# Designing a minibinder for an Angomonas Hsp20-like domain

The target is a putative Hsp20/alpha crystallin family protein from Angomonas, possibly a single domain of it. Its site combines a strand, the neighbouring loops and a helical stretch near the N-terminus.

Target sequence: MFDFFMDRGGNFPAMDLLESADSYKLFADMPQVKKEDIKINTEEGNLLCISGKRISNYSNEDQHDIVFNERLFGSFKKCLRLREPINVDGVSAQFQDNVLSVTIPKVQSTKSKSFIDIN

Starting binder, 68 residues: GEELMLFNVIVFLLKEGIAYMQVMEVKEPLPDEYGDNYIRKTVRAKDADDAFDKANKIGKELLEKKLQ

In silico complex, binder last:
Amino acid sequence: MFDFFMDRGGNFPAMDLLESADSYKLFADMPQVKKEDIKINTEEGNLLCISGKRISNYSNEDQHDIVFNERLFGSFKKCLRLREPINVDGVSAQFQDNVLSVTIPKVQSTKSKSFIDIN
Amino acid sequence: GEELMLFNVIVFLLKEGIAYMQVMEVKEPLPDEYGDNYIRKTVRAKDADDAFDKANKIGKELLEKKLQ
Repeated sequence: MFDFFMDRGGNFPAMDLLESADSYKLFADMPQVKKEDIKINTEEGNLLCISGKRISNYSNEDQHDIVFNERLFGSFKKCLRLREPINVDGVSAQFQDNVLSVTIPKVQSTKSKSFIDIN
Repeated sequence: GEELMLFNVIVFLLKEGIAYMQVMEVKEPLPDEYGDNYIRKTVRAKDADDAFDKANKIGKELLEKKLQ
């Protein structure tokens, strides 16, 4: 549902979010984004944010006039409110072949098992 | 510094509040779009963090309007 609205222009990077019982996985296509420019942070236990910058591979020094340019370049930031709390310490990421892959474990509810036995 | 850039802002709402928020730098304004749970707007901002703060304000205002 979200991807239907995000394809209306002005959207970068394109992302997929997957969910299982124990985790989320996120994939983002990030051509011309440097690994060191990507930031991933979490807030409030279930908000995942990704930011960075896509750098153009041409400039005014290219000696060519632009006929048309459909690609988006510049700074971006996206934040997603995840349905369930996440285990921040277990979040891992890989950037390979211009694809960011993020694995996001969910919090295990062992605390509620420990305290519920008495009621 | 003092130069403002253009950012495309997308905000999605769910019943509980803002579910998704995005800013992306653009060269020219895009057409505004509005739906019951969705806004797209162009804002002027000095950087992505500034644009994101403006996007958050837009989303909170839409959420408050729906609650009335």

In the starting design, binder strand 2 pairs with the target through backbone hydrogen bonds from A19, M21, V23 and E25 to target R81, C79, K77 and S75, respectively. Nothing here is measured at the bench: every structure and every outcome is a computed prediction.

Each round applies swaps to the parent sequence, the best design so far, and is compared with it. Swaps always name binder residues.

## Round 1

M24F + E33V is predicted to weaken binding greatly. In the parent, M24 nestles among target G10, F12, L72, F73, G74 and F76, while E33 forms a salt bridge with target R8. The variant cannot be placed reliably, so its contacts are unknown. A rigid ring may fit worse than flexible methionine, and valine cannot pair with a charge.

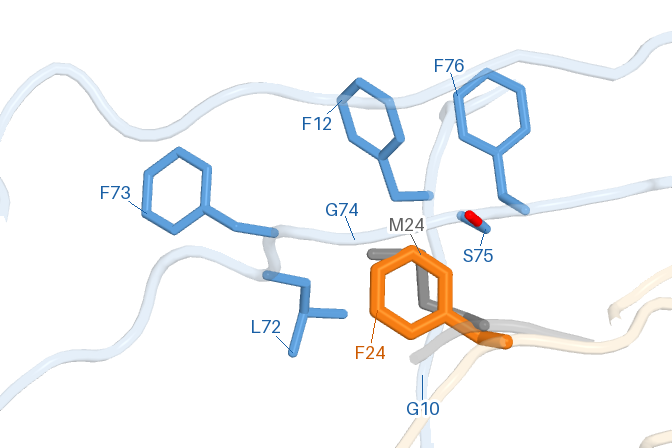
M24F near target F12, L72, F73 and F76, with the old side chain gray, the new one orange and target residues blue. In every panel, a dashed line is a polar contact in that particular model; the text goes by what most predictions agree on, which may be fewer bonds.

## Round 2

With F7D + A19L, the modelled interface deteriorates sharply. F7 rests against target S75, whereas D7 finds no lasting partner. L19 keeps the backbone bond to target R81, but binder N8 loses hold of target G10. Trading a broad ring for a small charged group may loosen this edge, although either swap could be responsible.

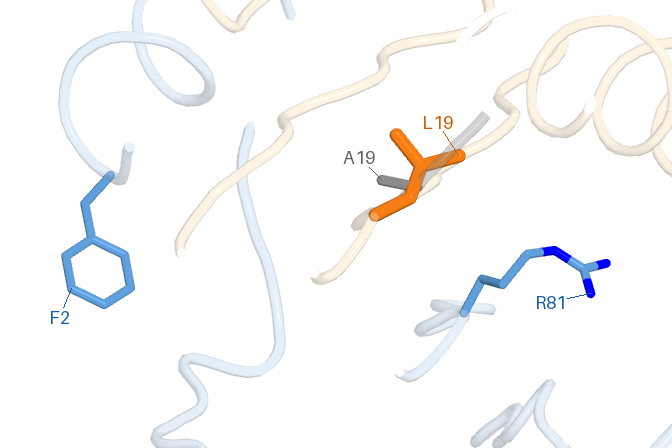
A19L beside target F2 and R81.

## Round 3

V23A + E25R is expected to reduce affinity. A23 keeps the backbone bond to target K77 but gives up valine's packing there, while binder A48 gains contact with target S75 and F76. R25 stays paired with target S75 yet lacks glutamate's additional hydrogen bond to that backbone, a possible cost of replacing an acceptor with a donor.

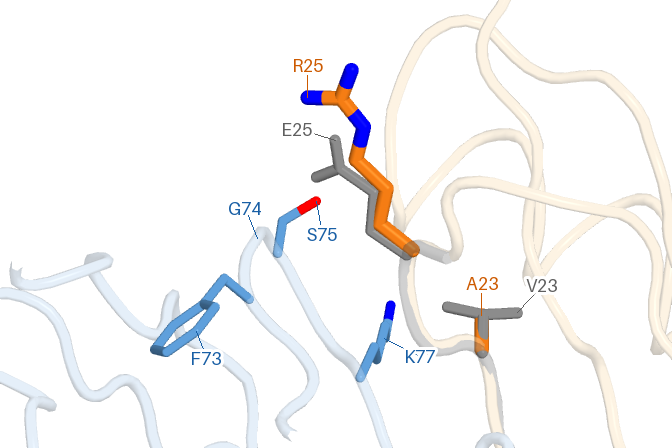
E25R and V23A near target F73, G74, S75 and K77.

## Round 4

For F12K + M24P, the predicted effect is strongly negative. Binder K12 drops the contact that phenylalanine makes with target F5. P24 touches only target G9, abandoning methionine's largely hydrophobic patch, and the binder shifts position. Proline lacks a backbone NH and suits strands poorly, which may add to the lost packing.

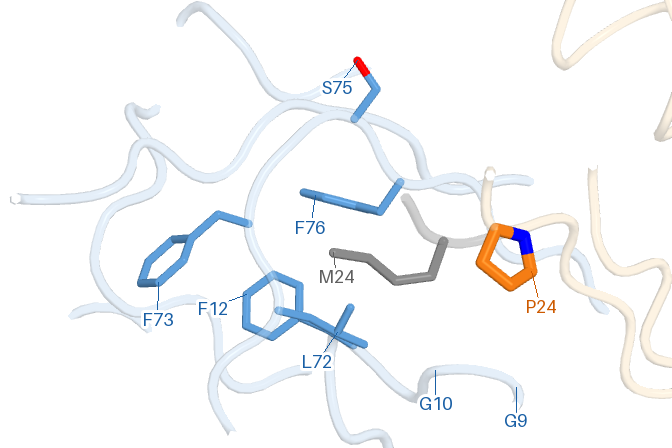
M24P with target G9, G10, F12, L72, F73 and F76.

## Round 5

Q22Y + M24L is predicted to impair binding. Y22 exchanges glutamine's hydrogen bonds to target G10 and K78 for one to the target F12 backbone, and adds packing on target F5 and F12. L24 retains only target L72 from methionine's patch. Branched leucine may lack the reach needed, though the new tyrosine could also crowd the area.

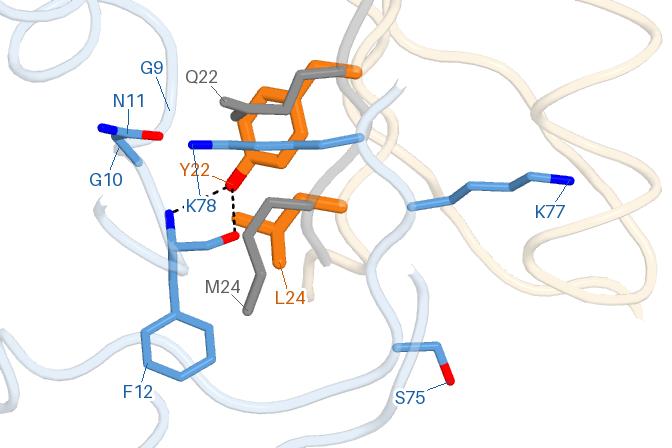
Q22Y and M24L near target G10, N11, F12 and K78.

## Round 6

The modelled interface deteriorates with F7L + Y38T. L7 only grazes target S75, and binder N8 again loses target G10. T38 trades tyrosine's marginal contact with target R8 for packing on target F4. Both replacements tried at position 7 lose packing, hinting that the ring helps, but neither is tested alone.

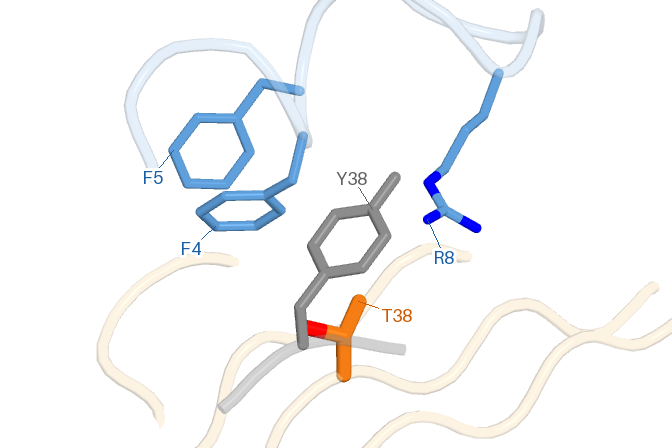
Y38T near target F4, F5 and R8.

## Round 7

E25L + R40E is expected to reduce affinity substantially. L25 loses glutamate's contacts with target G74 and S75, including the backbone pairing. E40 gains a salt bridge with target R8 but forfeits arginine's hydrogen bonds to the target R8 and G9 backbone. The new charge pair apparently cannot offset these losses.

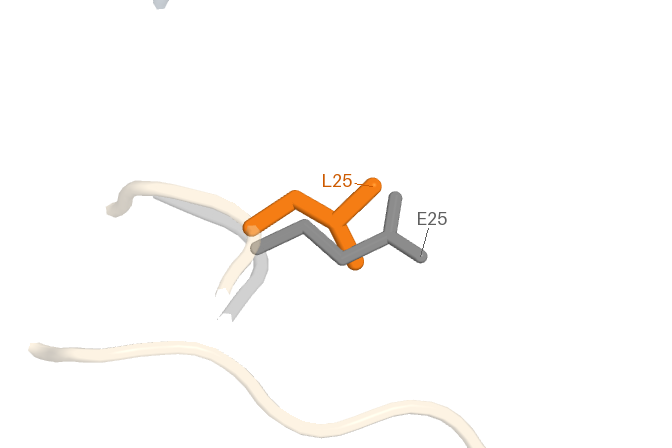
E25L, with the old binder laid onto the new pose and no target residue close enough to draw.

## Round 8

M21E + V23Q is predicted to impair binding severely. Both positions keep their backbone bonds, to target C79 and K77 respectively. Valine's packing on target K77 disappears, as does the hydrogen bond from binder Q22 to target K78. These modest changes hardly explain so large a drop; polar groups may be costly to shield from water on this face of the strand.

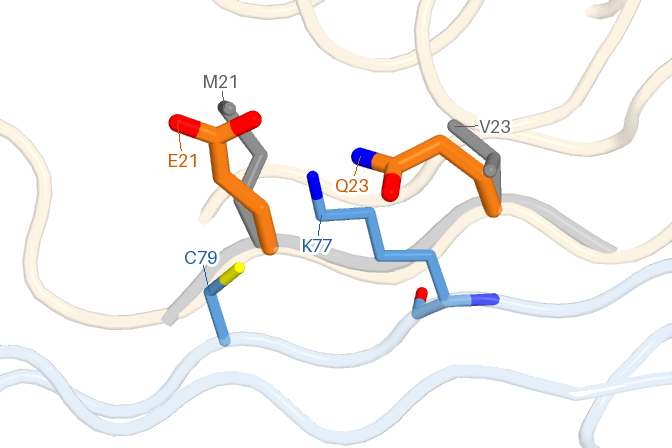
V23Q and M21E opposite target K77 and C79.

## Round 9

Y20M + Y38F is predicted to strengthen binding. M20 gives up tyrosine's hydrogen bond to target K78, keeps the packing on target K78 and L80, and also reaches target F5. F38 settles against target R8, which tyrosine only brushes. Both swaps remove a hydroxyl and may allow closer nonpolar packing, though their contributions cannot be separated. The variant becomes the parent sequence.

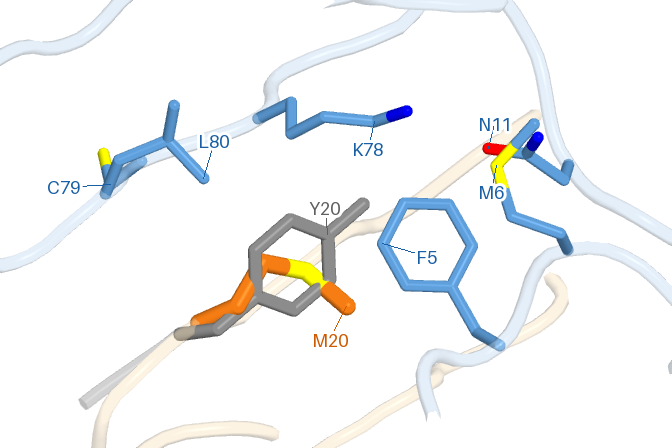
Y20M among target F5, K78 and L80.

## Round 10

The predicted effect of Q22F + E25Y is heavily negative. No trustworthy placement emerges, so only the old contacts can be read: Q22 hydrogen-bonds to target G10 and K78, and E25 to the target S75 backbone. Bulky rings may fit these polar surroundings poorly.

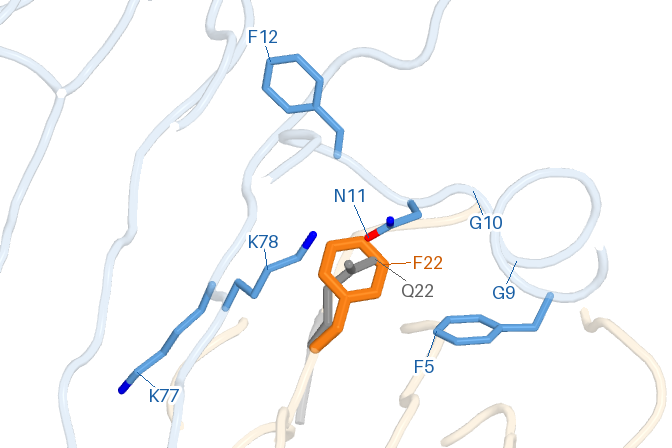
Q22F near target G10, N11, F12 and K78.

## Round 11

I18V + F38I is predicted to weaken binding. Position 18 remains at the fringe of target R81. I38 loses phenylalanine's contact with target R8, and binder M20 slips away from target F5. Packing near the target helix thins, but the loss cannot be assigned to either swap.

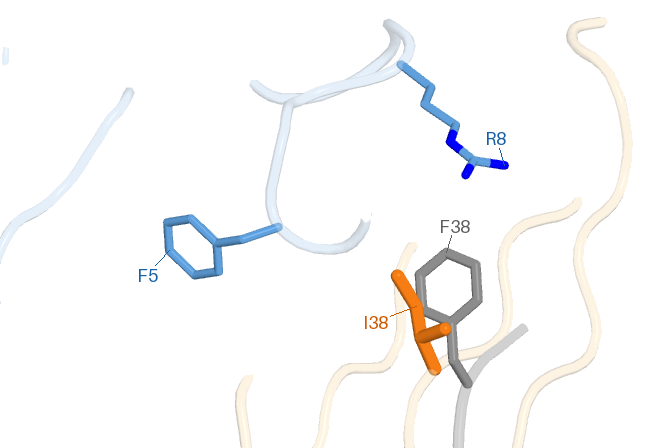
F38I near target F5 and R8.

## Round 12

V23A + L63E is expected to enhance affinity. L63 has no stable partner, whereas E63 forms a salt bridge from the binder helix to target R81. A23 keeps its backbone bond while shedding packing on target K77. Binder A48 now meets target S75, and binder E16 and I18 engage target R83.

V23A also appears in round 3, with a different partner and parent. The contrast suggests that E63 helps here and R25 hurts there, without isolating either. Both of this round's swaps enter the parent sequence.

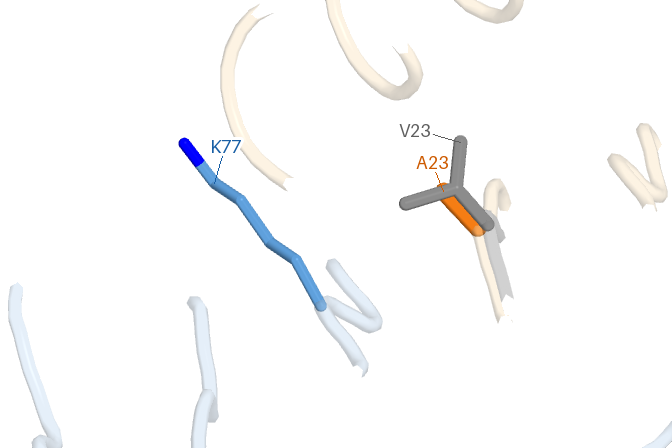
V23A beside target K77.

## Round 13

I10K + F38H leaves predicted binding about the same. K10 replaces isoleucine's packing on target N11 with a hydrogen bond to the target G9 backbone. F38, which in this parent lies against target F5, becomes a histidine with no consistent contact. The changes may offset each other or simply matter little, and the parent stays.

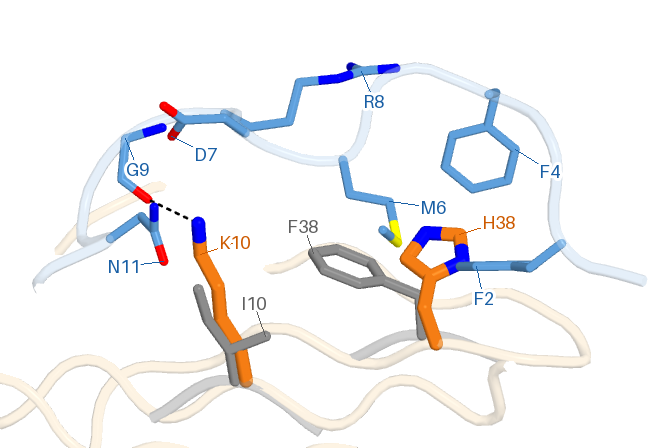
I10K and F38H near target R8, G9 and N11.

## Round 14

With F12S + A19Y, predicted binding weakens. Small, polar S12 loses the ring's contact with target F5, while Y19 keeps alanine's backbone bond to target R81 and adds nothing. Binder F52 also parts from target L47. As in round 4, lost aromatic packing is a plausible cause, though tyrosine's bulk could contribute.

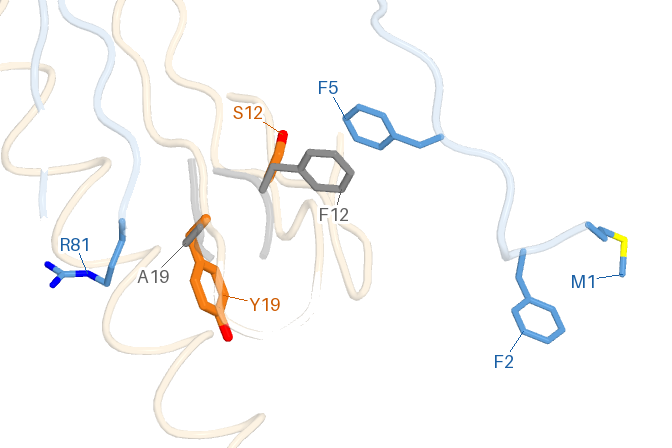
A19Y and F12S near target F2, F5 and R81.

## Round 15

E16L + Q22A has essentially no predicted effect, so the parent is retained. L16 preserves the bond to target R83, which uses the binder's backbone. A22 still touches target K78 but loses glutamine's hydrogen bonds to target G10 and K78. Those bonds therefore seem dispensable, and any trouble with rings here in rounds 5 and 10 more likely reflects bulk.

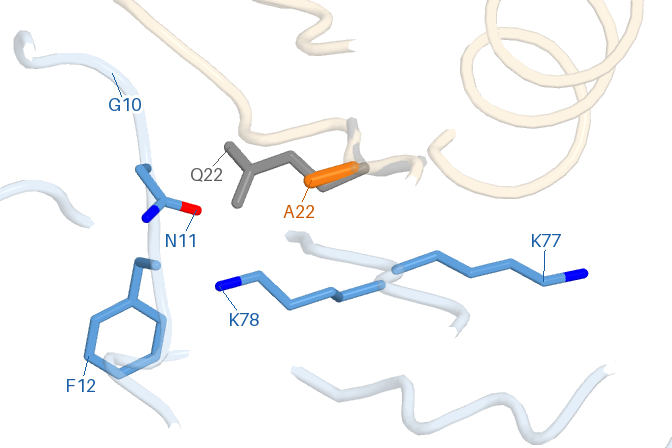
Q22A near target G10, N11 and K78.

## Round 16

The modelled interface deteriorates markedly with A19L + M21N. Both backbone bonds, to target R81 and C79, survive, and L19 adds packing on target R81. Binder I18 and F52 lose target R83 and L47, respectively. The contacts do not fully explain the drop, but it fits a pattern: every variant that enlarges position 19 or makes 21 polar fares worse.

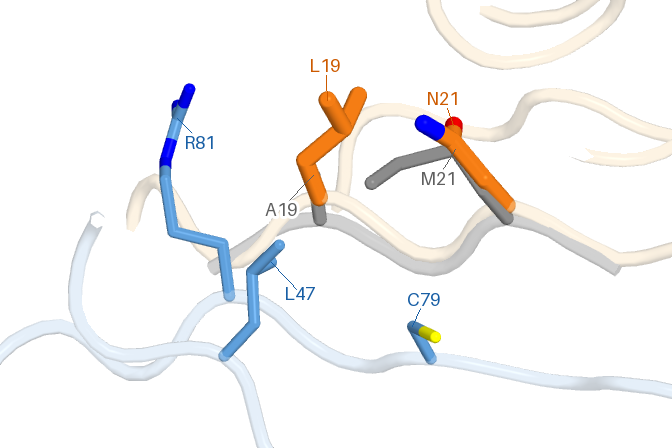
M21N and A19L opposite target L47, C79 and R81.

## Round 17

E16D + F38E is expected to leave affinity roughly unchanged, and the parent stands. D16 keeps the backbone bond to target R83. E38 exchanges packing on target F5 for a salt bridge with target R8, while binder R40 loses its bond to that residue's backbone and sits near its like charge. Gains and losses may cancel.

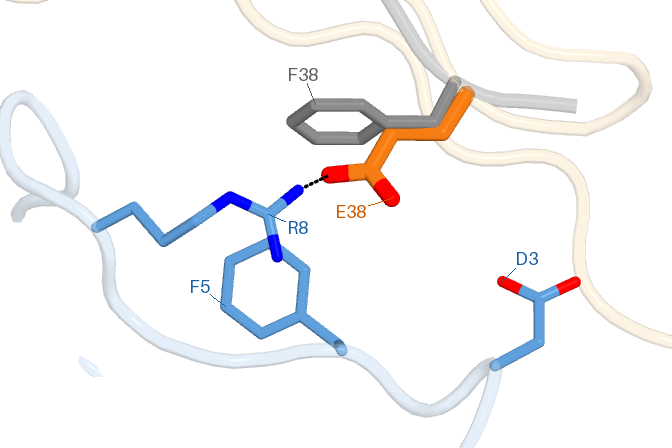
F38E near target D3, F5 and R8.

## What the target asks of a binder

The best design comes from round 12 and carries Y20M + V23A + Y38F + L63E. Its interface is predicted with confidence.

Final sequence: GEELMLFNVIVFLLKEGIAMMQAMEVKEPLPDEYGDNFIRKTVRAKDADDAFDKANKIGKELEEKKLQ

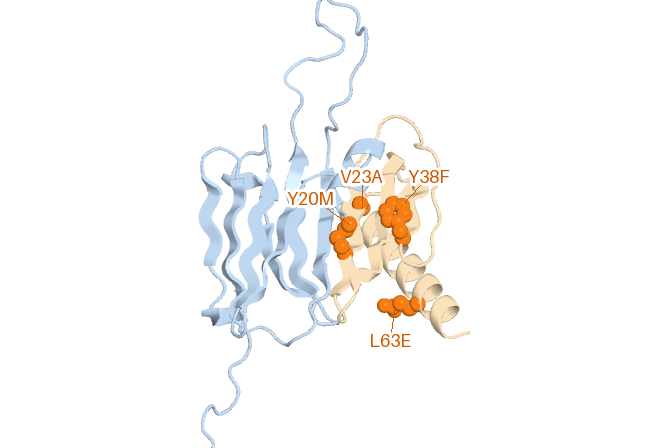
The final complex, with the target pale blue, the binder pale orange and side chains that differ from the start as orange spheres.

The predictions favor a binder strand paired through positions 19, 21, 23 and 25 with target R81, C79, K77 and S75. Along it, they favor alanine at 19, methionine at 21, a small nonpolar residue at 23 and glutamate at 25. On the opposite face, flexible methionines suit position 20, against target K78 and L80, and position 24, against target F12, L72, F73 and F76.

Around the strand, the favored design keeps binder F7 on target S75, F12 on target F5, and F52 on target L47, K77 and C79. Acidic binder residues E33, D49 and E63 meet target R8, K77 and R81, respectively. Position 16 appears tolerant, 22 accepts alanine, and 38 accepts histidine or glutamate in the pairs tried.

The predictions disfavor bulk at 19, polar residues at 21, aromatic rings at 22, removing the rings at 7 or 12, and every replacement tried for M24 or E25. Because all swaps come in pairs, these preferences remain inferences.